The target is a DUF1330 domain-containing protein from Alphaproteobacteria: MAAYVIIMREESIQDQEALAEYMRRAMESPFNPKMKILAFYGASETTEGKAPDGVVIMEFPTMEDAKEWYDSPHYREARKFRHKAAPNRDIFVEGFVMPTA

The starting binder is an antibody Fv: VH: EVQLVESGGGLVKPGGSLRLSCAASGFTKDNLGMHWVRQAPGKGLEWVSSILLSVGNTYYADSVKGRFTISRDNSGNSLFLQMNSLRVEDTAVYYCARTGFLKIGKKPYILFDNWGQGTLVTVSS VL: QSVLTQTPSASGTPGQRVTISCSGSRSNIGKNSVYWFQQFPGAAPQLLIYRNNKRPSGVPARFSGSKSDTSASLAISGLRSEDEAHYYCAADKNVFLHYVFGGGTKVTVL

Folding the sequences together gives this model.
Amino acid sequence: MAAYVIIMREESIQDQEALAEYMRRAMESPFNPKMKILAFYGASETTEGKAPDGVVIMEFPTMEDAKEWYDSPHYREARKFRHKAAPNRDIFVEGFVMPTA
Amino acid sequence: EVQLVESGGGLVKPGGSLRLSCAASGFTKDNLGMHWVRQAPGKGLEWVSSILLSVGNTYYADSVKGRFTISRDNSGNSLFLQMNSLRVEDTAVYYCARTGFLKIGKKPYILFDNWGQGTLVTVSS
Amino acid sequence: QSVLTQTPSASGTPGQRVTISCSGSRSNIGKNSVYWFQQFPGAAPQLLIYRNNKRPSGVPARFSGSKSDTSASLAISGLRSEDEAHYYCAADKNVFLHYVFGGGTKVTVL
Repeated sequence: MAAYVIIMREESIQDQEALAEYMRRAMESPFNPKMKILAFYGASETTEGKAPDGVVIMEFPTMEDAKEWYDSPHYREARKFRHKAAPNRDIFVEGFVMPTA
Repeated sequence: EVQLVESGGGLVKPGGSLRLSCAASGFTKDNLGMHWVRQAPGKGLEWVSSILLSVGNTYYADSVKGRFTISRDNSGNSLFLQMNSLRVEDTAVYYCARTGFLKIGKKPYILFDNWGQGTLVTVSS
Repeated sequence: QSVLTQTPSASGTPGQRVTISCSGSRSNIGKNSVYWFQQFPGAAPQLLIYRNNKRPSGVPARFSGSKSDTSASLAISGLRSEDEAHYYCAADKNVFLHYVFGGGTKVTVL
């Protein structure tokens, strides 16, 4: 069952130094063949509720794979800077396969 | 240290196409993104398109969306801009530019600091 | 038409202080870093200021940037004849990938 990781930046960047460090560490990330990036701070429109400042959506083969990446030594250190840079909401969502004929 | 050299500009009729190239040389491992910025004769700078090098995500100004495509060569240090359905208002010098990282002590900064010399695109009947 | 609004021209005599303004909105200058570029006739732009008020190596201390709310300023103290150029502000809008520029200010040294 696929798993989705949704990262919502709730407000604008408050610490540009922290953001720069996160981006630098993200560019140095070990390749993860299980991660599929579906959206990366693309243009968005909020039709209801408070608009997030930006959204990332990732897909993994399983929830365990998603959590293993999220808590990996490299990303565990990197995400500290992402959270220091701005308020973020990190959400794990279990996938769903629509039944077909 | 990083050098950017644009090429592929020229004269083209409205509705035509051109492909711009930007060759990067020097030490480029700290590049964050690459950009196209244009300047119409006697006018100011206008951002056209960007690509994030680590993820490959692309972004476009509304004025070129659907007509222009930014890309790069995965095996080399080349950036491209495919320009289709060209209009007279696309006439400009097109600059290739980069954003990269600079560390001062332990603190990283993001700079929009390297520009090529530009290549002229003229769209005229 | 530029997204950021700059005064079109400014002038001064050698030794004077000249200030260039750049107006934007909450979605650009208000939230994000401001850059300034200097452009001489026939040349590519050169970075003058990054992250609102920082100078890259080689840029003289007489250039200073500031930002307040949705506006930014570039000041040139001790104006020199070699400062005669066009000056552009720019702002990051989205994760260092979406930039907006001002229309430019021509600085003339009298």

Numbering is sequential along each chain; binder residues are marked VH or VL, and unmarked residues are the target's. The site centres on a helical stretch with charged side chains (E17, E21, R24) and nonpolar ones (A20, M23, M27), mainly covered by CDR-H3. CDR-H2 reaches the strand residues I37 and F40, while VL meets Q16, D53 and the loop residues S12 and Y41. All structures and outcomes here are model predictions, untested by experiment.

## VL F96V

The first variant shrinks VL F96, a CDR-L3 residue resting against L19, to valine. The predicted interaction is essentially undisturbed by this change, and the starting design remains the current lead. Valine makes no lasting contact, and VL N94 loses its hydrogen bond to the Y41 backbone, so neither contact appears essential.

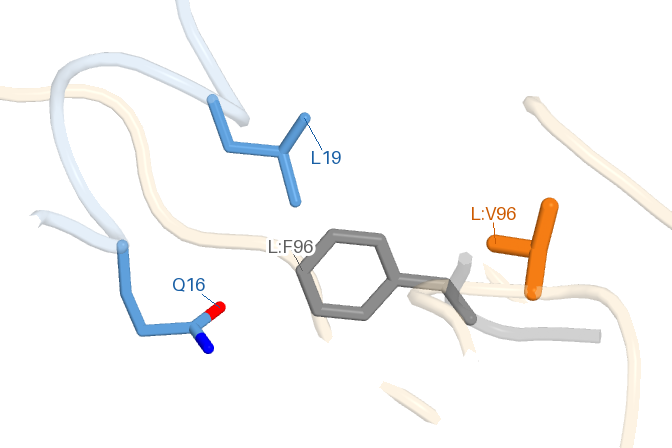
VL F96V with Q16 and L19; in the close-ups, old side chains are gray, new ones orange and target residues blue. Only one of the repeated predictions is pictured each time, with dashes for its possible hydrogen bonds; a bond that most other predictions lack is treated as absent in the text.

## VH N31S

VH N31, in CDR-H1, only grazes M27 and is replaced by serine. This can be regarded as a neutral change for predicted binding, and it is not kept. Serine is just as peripheral, which probably explains the tolerance, although VH N57 now meets F40.

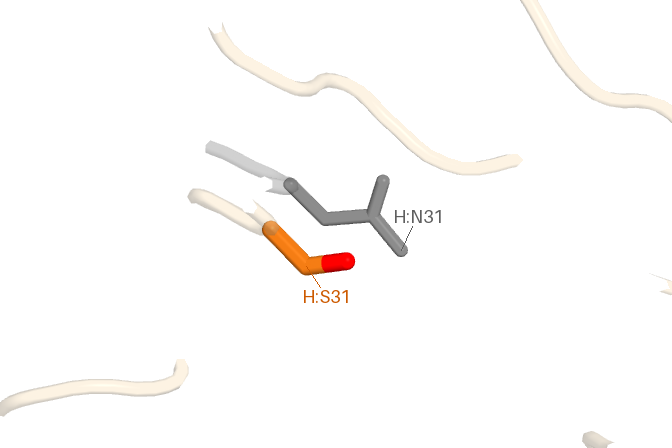
VH N31S, with no target residue near enough to be drawn.

## VH F101Y and VL N94G

VH F101Y adds a hydroxyl to the ring lying against M23, R24 and M27, while VL N94G removes the side chain of a residue bonded to the Y41 backbone. Once both are in the sequence, predicted affinity is far lower, and they are discarded. The variant cannot be placed reliably on the target. A hydroxyl may be unwelcome among the methionines, or glycine may loosen CDR-L3.

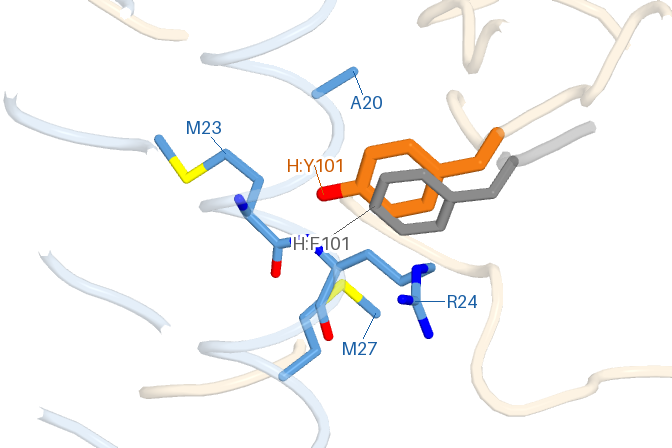
VH F101Y with A20, M23, R24 and M27.

## VL F96H

Histidine replaces VL F96, the neighbour of L19. Due to this change, the modelled interaction is reinforced, and the variant becomes the current lead. VL H96 sits against M23 instead, and VH L32 also gains contact with that methionine. Since valine brought no gain, a compact, polar ring may suit this spot better than a purely hydrophobic group.

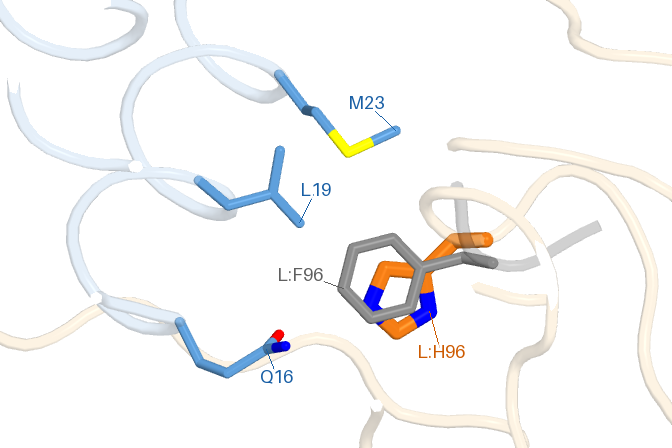
VL F96H with Q16, L19 and M23.

## VH P108T

VH P108, which lies on A20 and E21 from CDR-H3, becomes threonine. The change amounts to a large upgrade to predicted binding and is carried forward. Threonine keeps both contacts, reaches R24 and hydrogen-bonds to E21. VH K103 also forms a salt bridge with E21, and VH N57 bonds to the F40 backbone. The likely advantage is a similarly compact residue that, unlike proline, can donate hydrogen bonds.

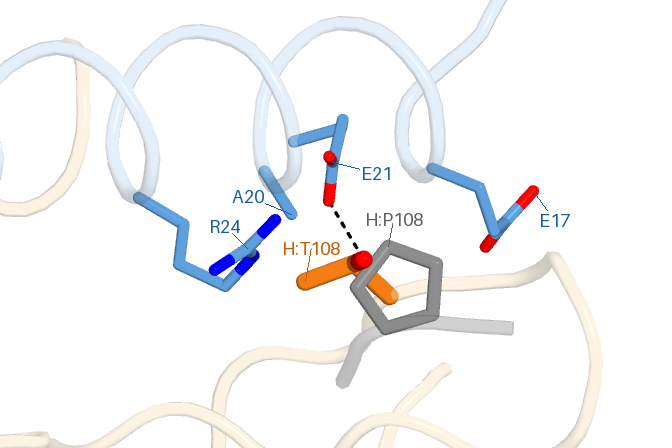
VH P108T with E17, A20, E21 and R24.

## VH S54K and VH K103D

VH S54K lengthens a residue touching M27, and VH K103D reverses a charge that pairs with E21 and lies near R24. With both in place, affinity is expected to be much lower, so the current lead stands. No dependable pose emerges. Aspartate could complement R24 but would give up the salt bridge and repel E21, though this variant cannot separate that from the added bulk at VH 54.

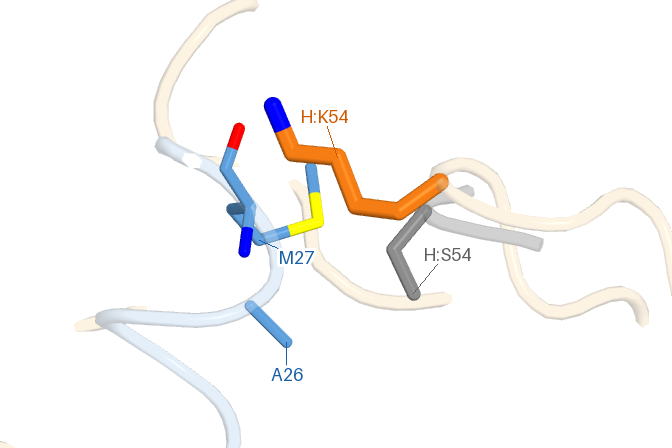
VH S54K with A26 and M27, the variant superimposed on the earlier design's pose.

## VH Y59F and VH I110M

VH Y59, by now only brushing A43, loses its hydroxyl, and VH I110, which rests on A20, becomes methionine. Owing to this pair, the predicted interaction is undermined, and neither is retained. VH F59 has no steady partner, whereas VH M110 spreads over L19, A20 and M23. VH L52 also gains M23, and VL H96 gains Y41. These broader contacts do not explain the decline.

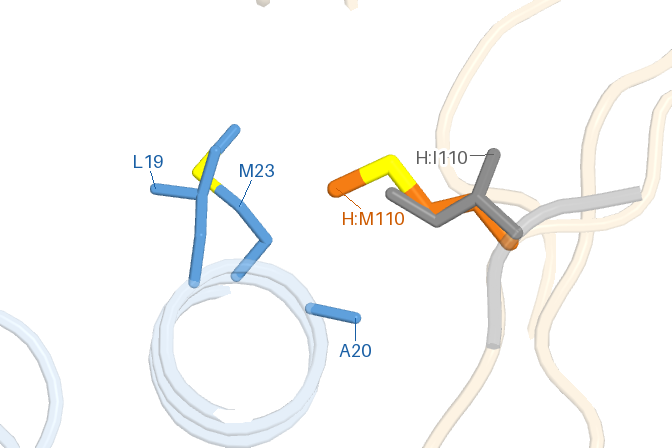
VH I110M with L19, A20 and M23.

## VH T108N and VH Y109V

VH T108N replaces the residue that bonds to E21 and touches A20 and R24; VH Y109V removes a ring lying against E17. Together they are a severe downgrade to computed binding and are dropped. Asparagine keeps only R24, valine loses E17, and the salt bridge from VH K103 to E21 disappears. VH K107 pairs with E17, but this apparently cannot offset the weaker hold on the helix.

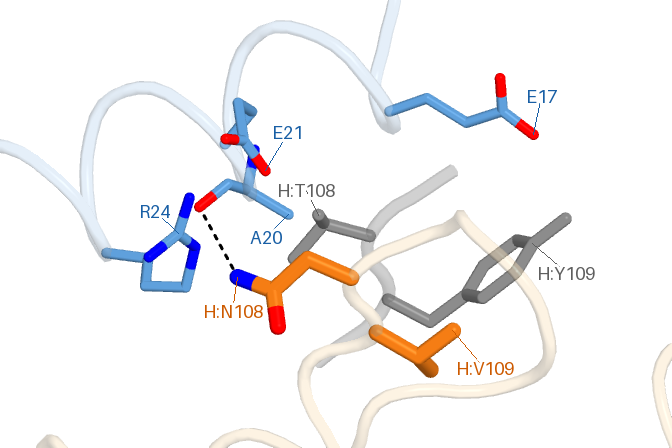
VH T108N and VH Y109V with E17, A20, E21 and R24.

## VL S33T

VL S33, a CDR-L1 residue now in marginal contact with Q16, becomes threonine. Once this is introduced, predicted affinity is about the same, and the current lead is retained. Threonine fits more closely against Q16, but VH N57 loses its bond to F40, and VL V95 trades Y41 for I13. The gains and losses may simply cancel.

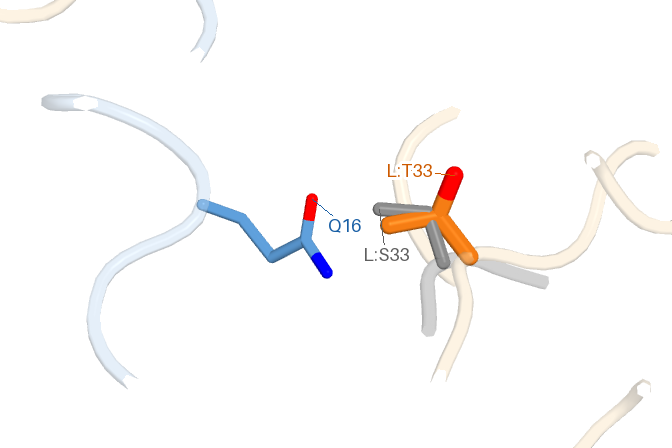
VL S33T with Q16.

## VH N57Y and VH Y59V

VH N57, which touches F40 and bonds to its backbone, becomes tyrosine, while VH Y59, at the fringe of A43, becomes valine. These changes leave the modelled interaction much as it was and are not adopted. VH Y57 stays against F40 without the hydrogen bond, and VH V59 makes no stable contact. Nonpolar contact with F40 may therefore be sufficient.

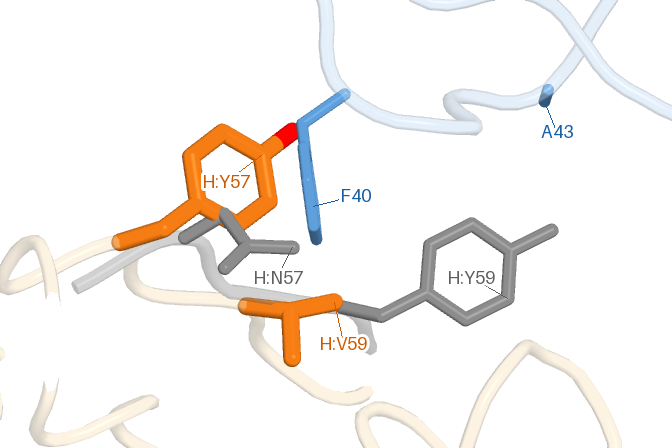
VH N57Y and VH Y59V with F40 and A43.

## VH K103R

Arginine replaces VH K103, the partner of E21 that sits close to the like-charged R24. The change is best viewed as neutral for predicted binding, and lysine stays. Arginine preserves the salt bridge and leans on R24, while VH N57 loses its backbone bond. Either cation seems able to serve E21, despite the nearby positive charge.

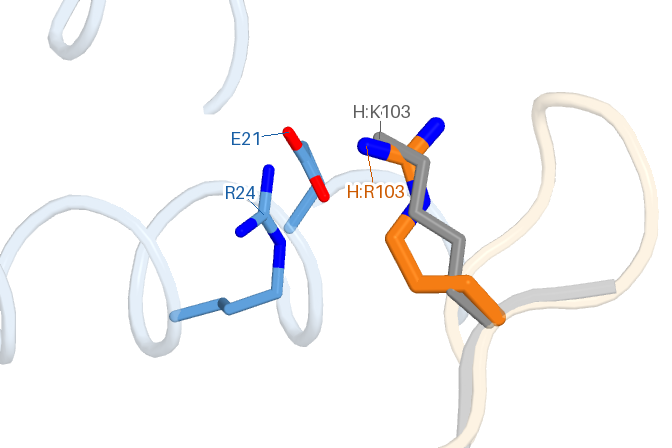
VH K103R with E21 and R24.

## VH F101I and VH I110Y

VH F101I removes the ring covering M23, R24 and M27, and VH I110Y puts a ring where isoleucine meets A20. With both present, computed affinity is far lower, and the pair is rejected. The model finds no convincing placement. Isoleucine may cover the methionines poorly, or tyrosine may crowd the helix at A20; either could be responsible.

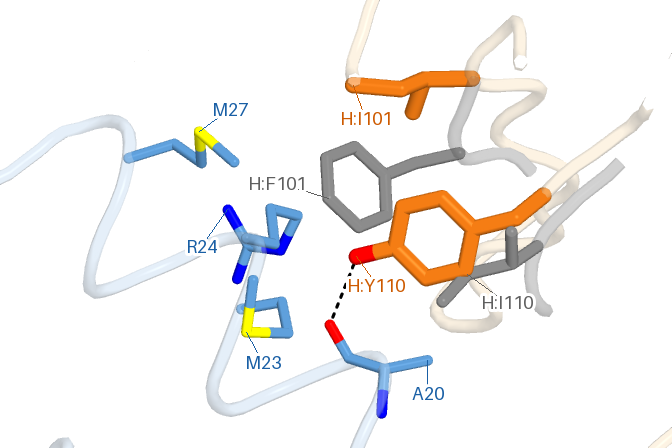
VH F101I and VH I110Y with A20, M23, R24 and M27.

## VH S54E and VL R51E

Glutamate replaces both VH S54, beside M27, and VL R51, which touches Q16 and forms a salt bridge with E17. As a result, the predicted interaction is weakened, and the current lead is unchanged. VH E54 still meets M27, and VH Y109 gains a hydrogen bond to E17, but VL E51 keeps only Q16, and VH V55 leaves F40. Turning the partner of E17 into a like charge is a plausible cause, though it is not isolated.

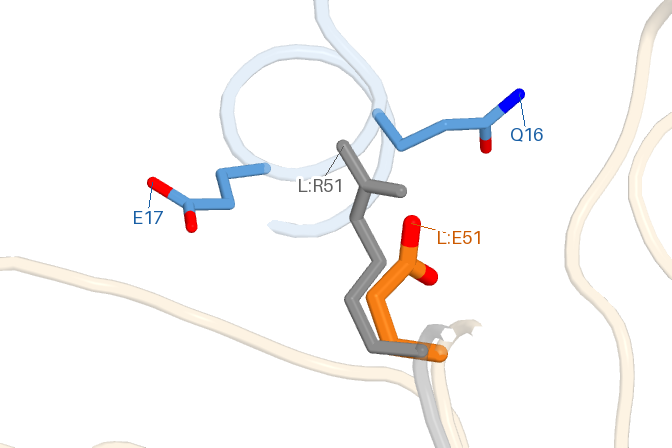
VL R51E with Q16 and E17.

## VH N57A and VH I104V

VH N57A trims the residue that touches and hydrogen-bonds to F40, and VH I104V shortens one with no steady target contact. The pair represents an upgrade to predicted binding and gives the new current lead. Alanine still touches F40, and valine remains clear of the target. Elsewhere, VH L52 reaches M23, VH S54 reaches A26, and VH K103 settles against R24. The loops may now seat more closely, but neither change can be credited alone.

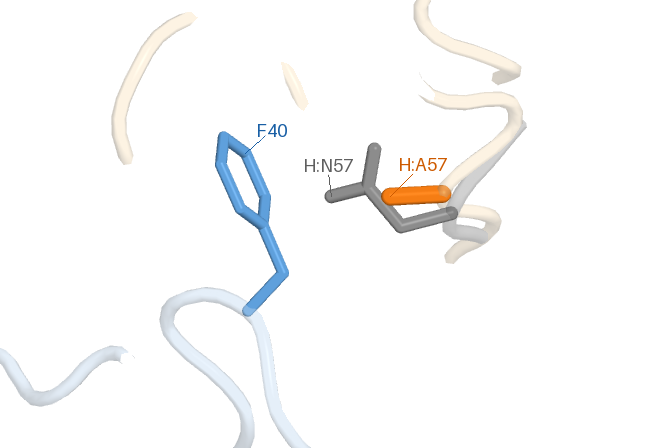
VH N57A with F40.

## VH K107N

VH K107, which lies against E17 without a salt bridge in the current lead, becomes asparagine. Once the change is made, expected affinity is about the same, and it is not carried forward. Asparagine maintains the contact, suggesting that charge here is dispensable, perhaps because VL R51 already pairs with E17.

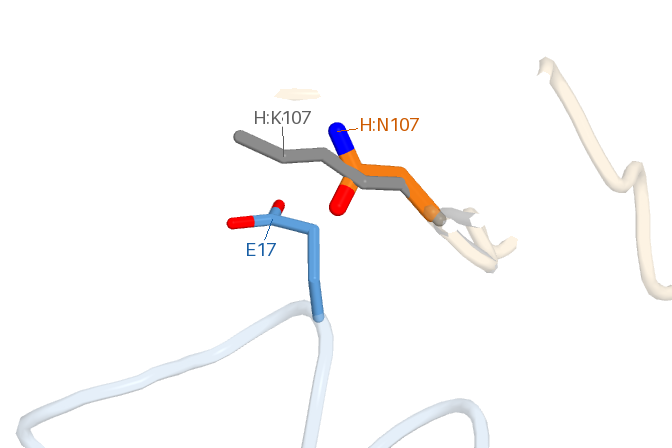
VH K107N with E17.

## VH Y109V and VL N94V

Valine replaces VH Y109, against E17, and VL N94, which bonds to the Y41 backbone. Due to these changes, the modelled interaction is undermined, and both are set aside. VH V109 loses E17, VL V94 only skims Y41, and the recently gained contacts with M23, A26 and R24 lapse, despite new bonds from VH Y59 and VH K107. Both variants containing VH Y109V fare worse, which implicates the missing ring, although that change is never tried alone.

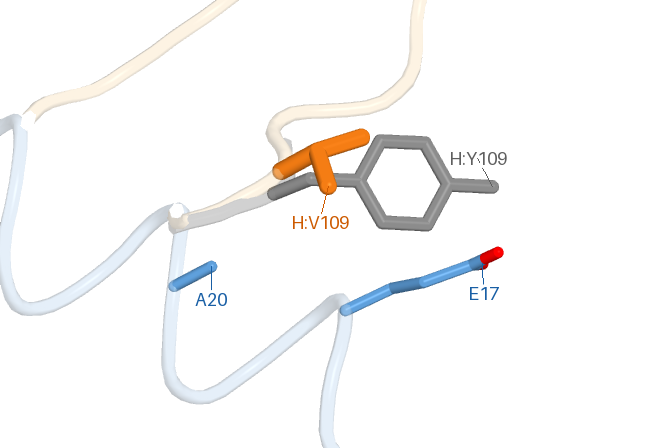
VH Y109V with E17 and A20.

## VH S54K

VH S54, now touching A26 and M27, is changed to lysine by itself. This counts as a neutral change for predicted binding, and serine is kept. Lysine retains M27 and bonds to the S29 backbone, while VH L52 loses M23 and VH L53 loses M27. This tolerance points to VH K103D as the likelier culprit in the earlier pair, though the background differs.

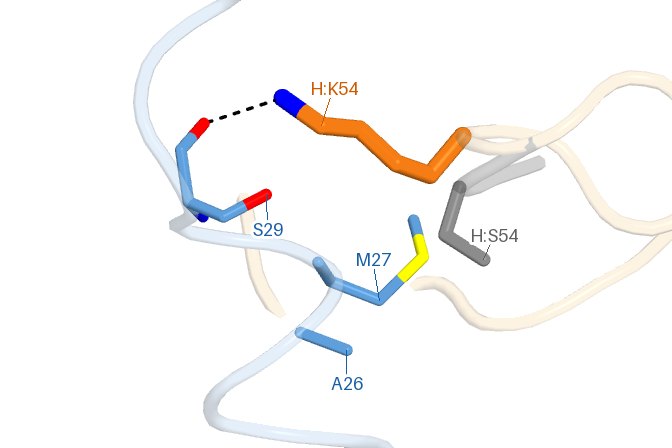
VH S54K with A26, M27 and S29.

## The resulting design and what the target favors

The best design combines VL F96H with VH P108T, VH N57A and VH I104V. Its interface is modelled with confidence, and it is predicted to bind far better than the start.

Its sequence is: VH: EVQLVESGGGLVKPGGSLRLSCAASGFTKDNLGMHWVRQAPGKGLEWVSSILLSVGATYYADSVKGRFTISRDNSGNSLFLQMNSLRVEDTAVYYCARTGFLKVGKKTYILFDNWGQGTLVTVSS VL: QSVLTQTPSASGTPGQRVTISCSGSRSNIGKNSVYWFQQFPGAAPQLLIYRNNKRPSGVPARFSGSKSDTSASLAISGLRSEDEAHYYCAADKNVHLHYVFGGGTKVTVL

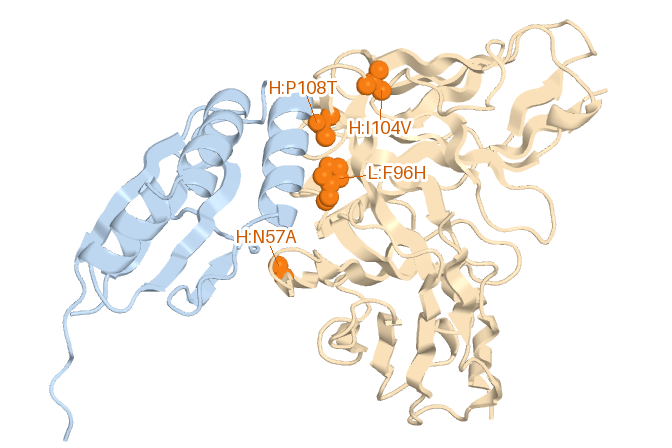
The final complex, with the target pale blue, the binder pale orange and side chains that differ from the start as orange spheres.

The predictions favor a close, partly polar fit along the helix. The clearest preference is for threonine at VH 108, compact over A20 and hydrogen-bonded to E21, supported by lysine or arginine at VH 103. E17 appears well served by VL R51 and the ring of VH Y109, with no need for charge at VH 107. Around M23 and M27, the models favor histidine at VL 96 and retaining VH F101, with VH I110 over neighbouring A20. F40 takes nonpolar contact from VH L52, VH V55, VH A57 and VL L97, while VL N94 bonds to the Y41 backbone and VL K31 pairs with D53.

The predictions argue against acidic residues facing E17 or E21, and against replacing VH F101, VH Y109, VH I110 or VL N94, although these cautions all rest on paired changes. VH 31, VH 54 and VL 33 tolerate the single changes tried, and additional contacts alone do not ensure better predicted binding.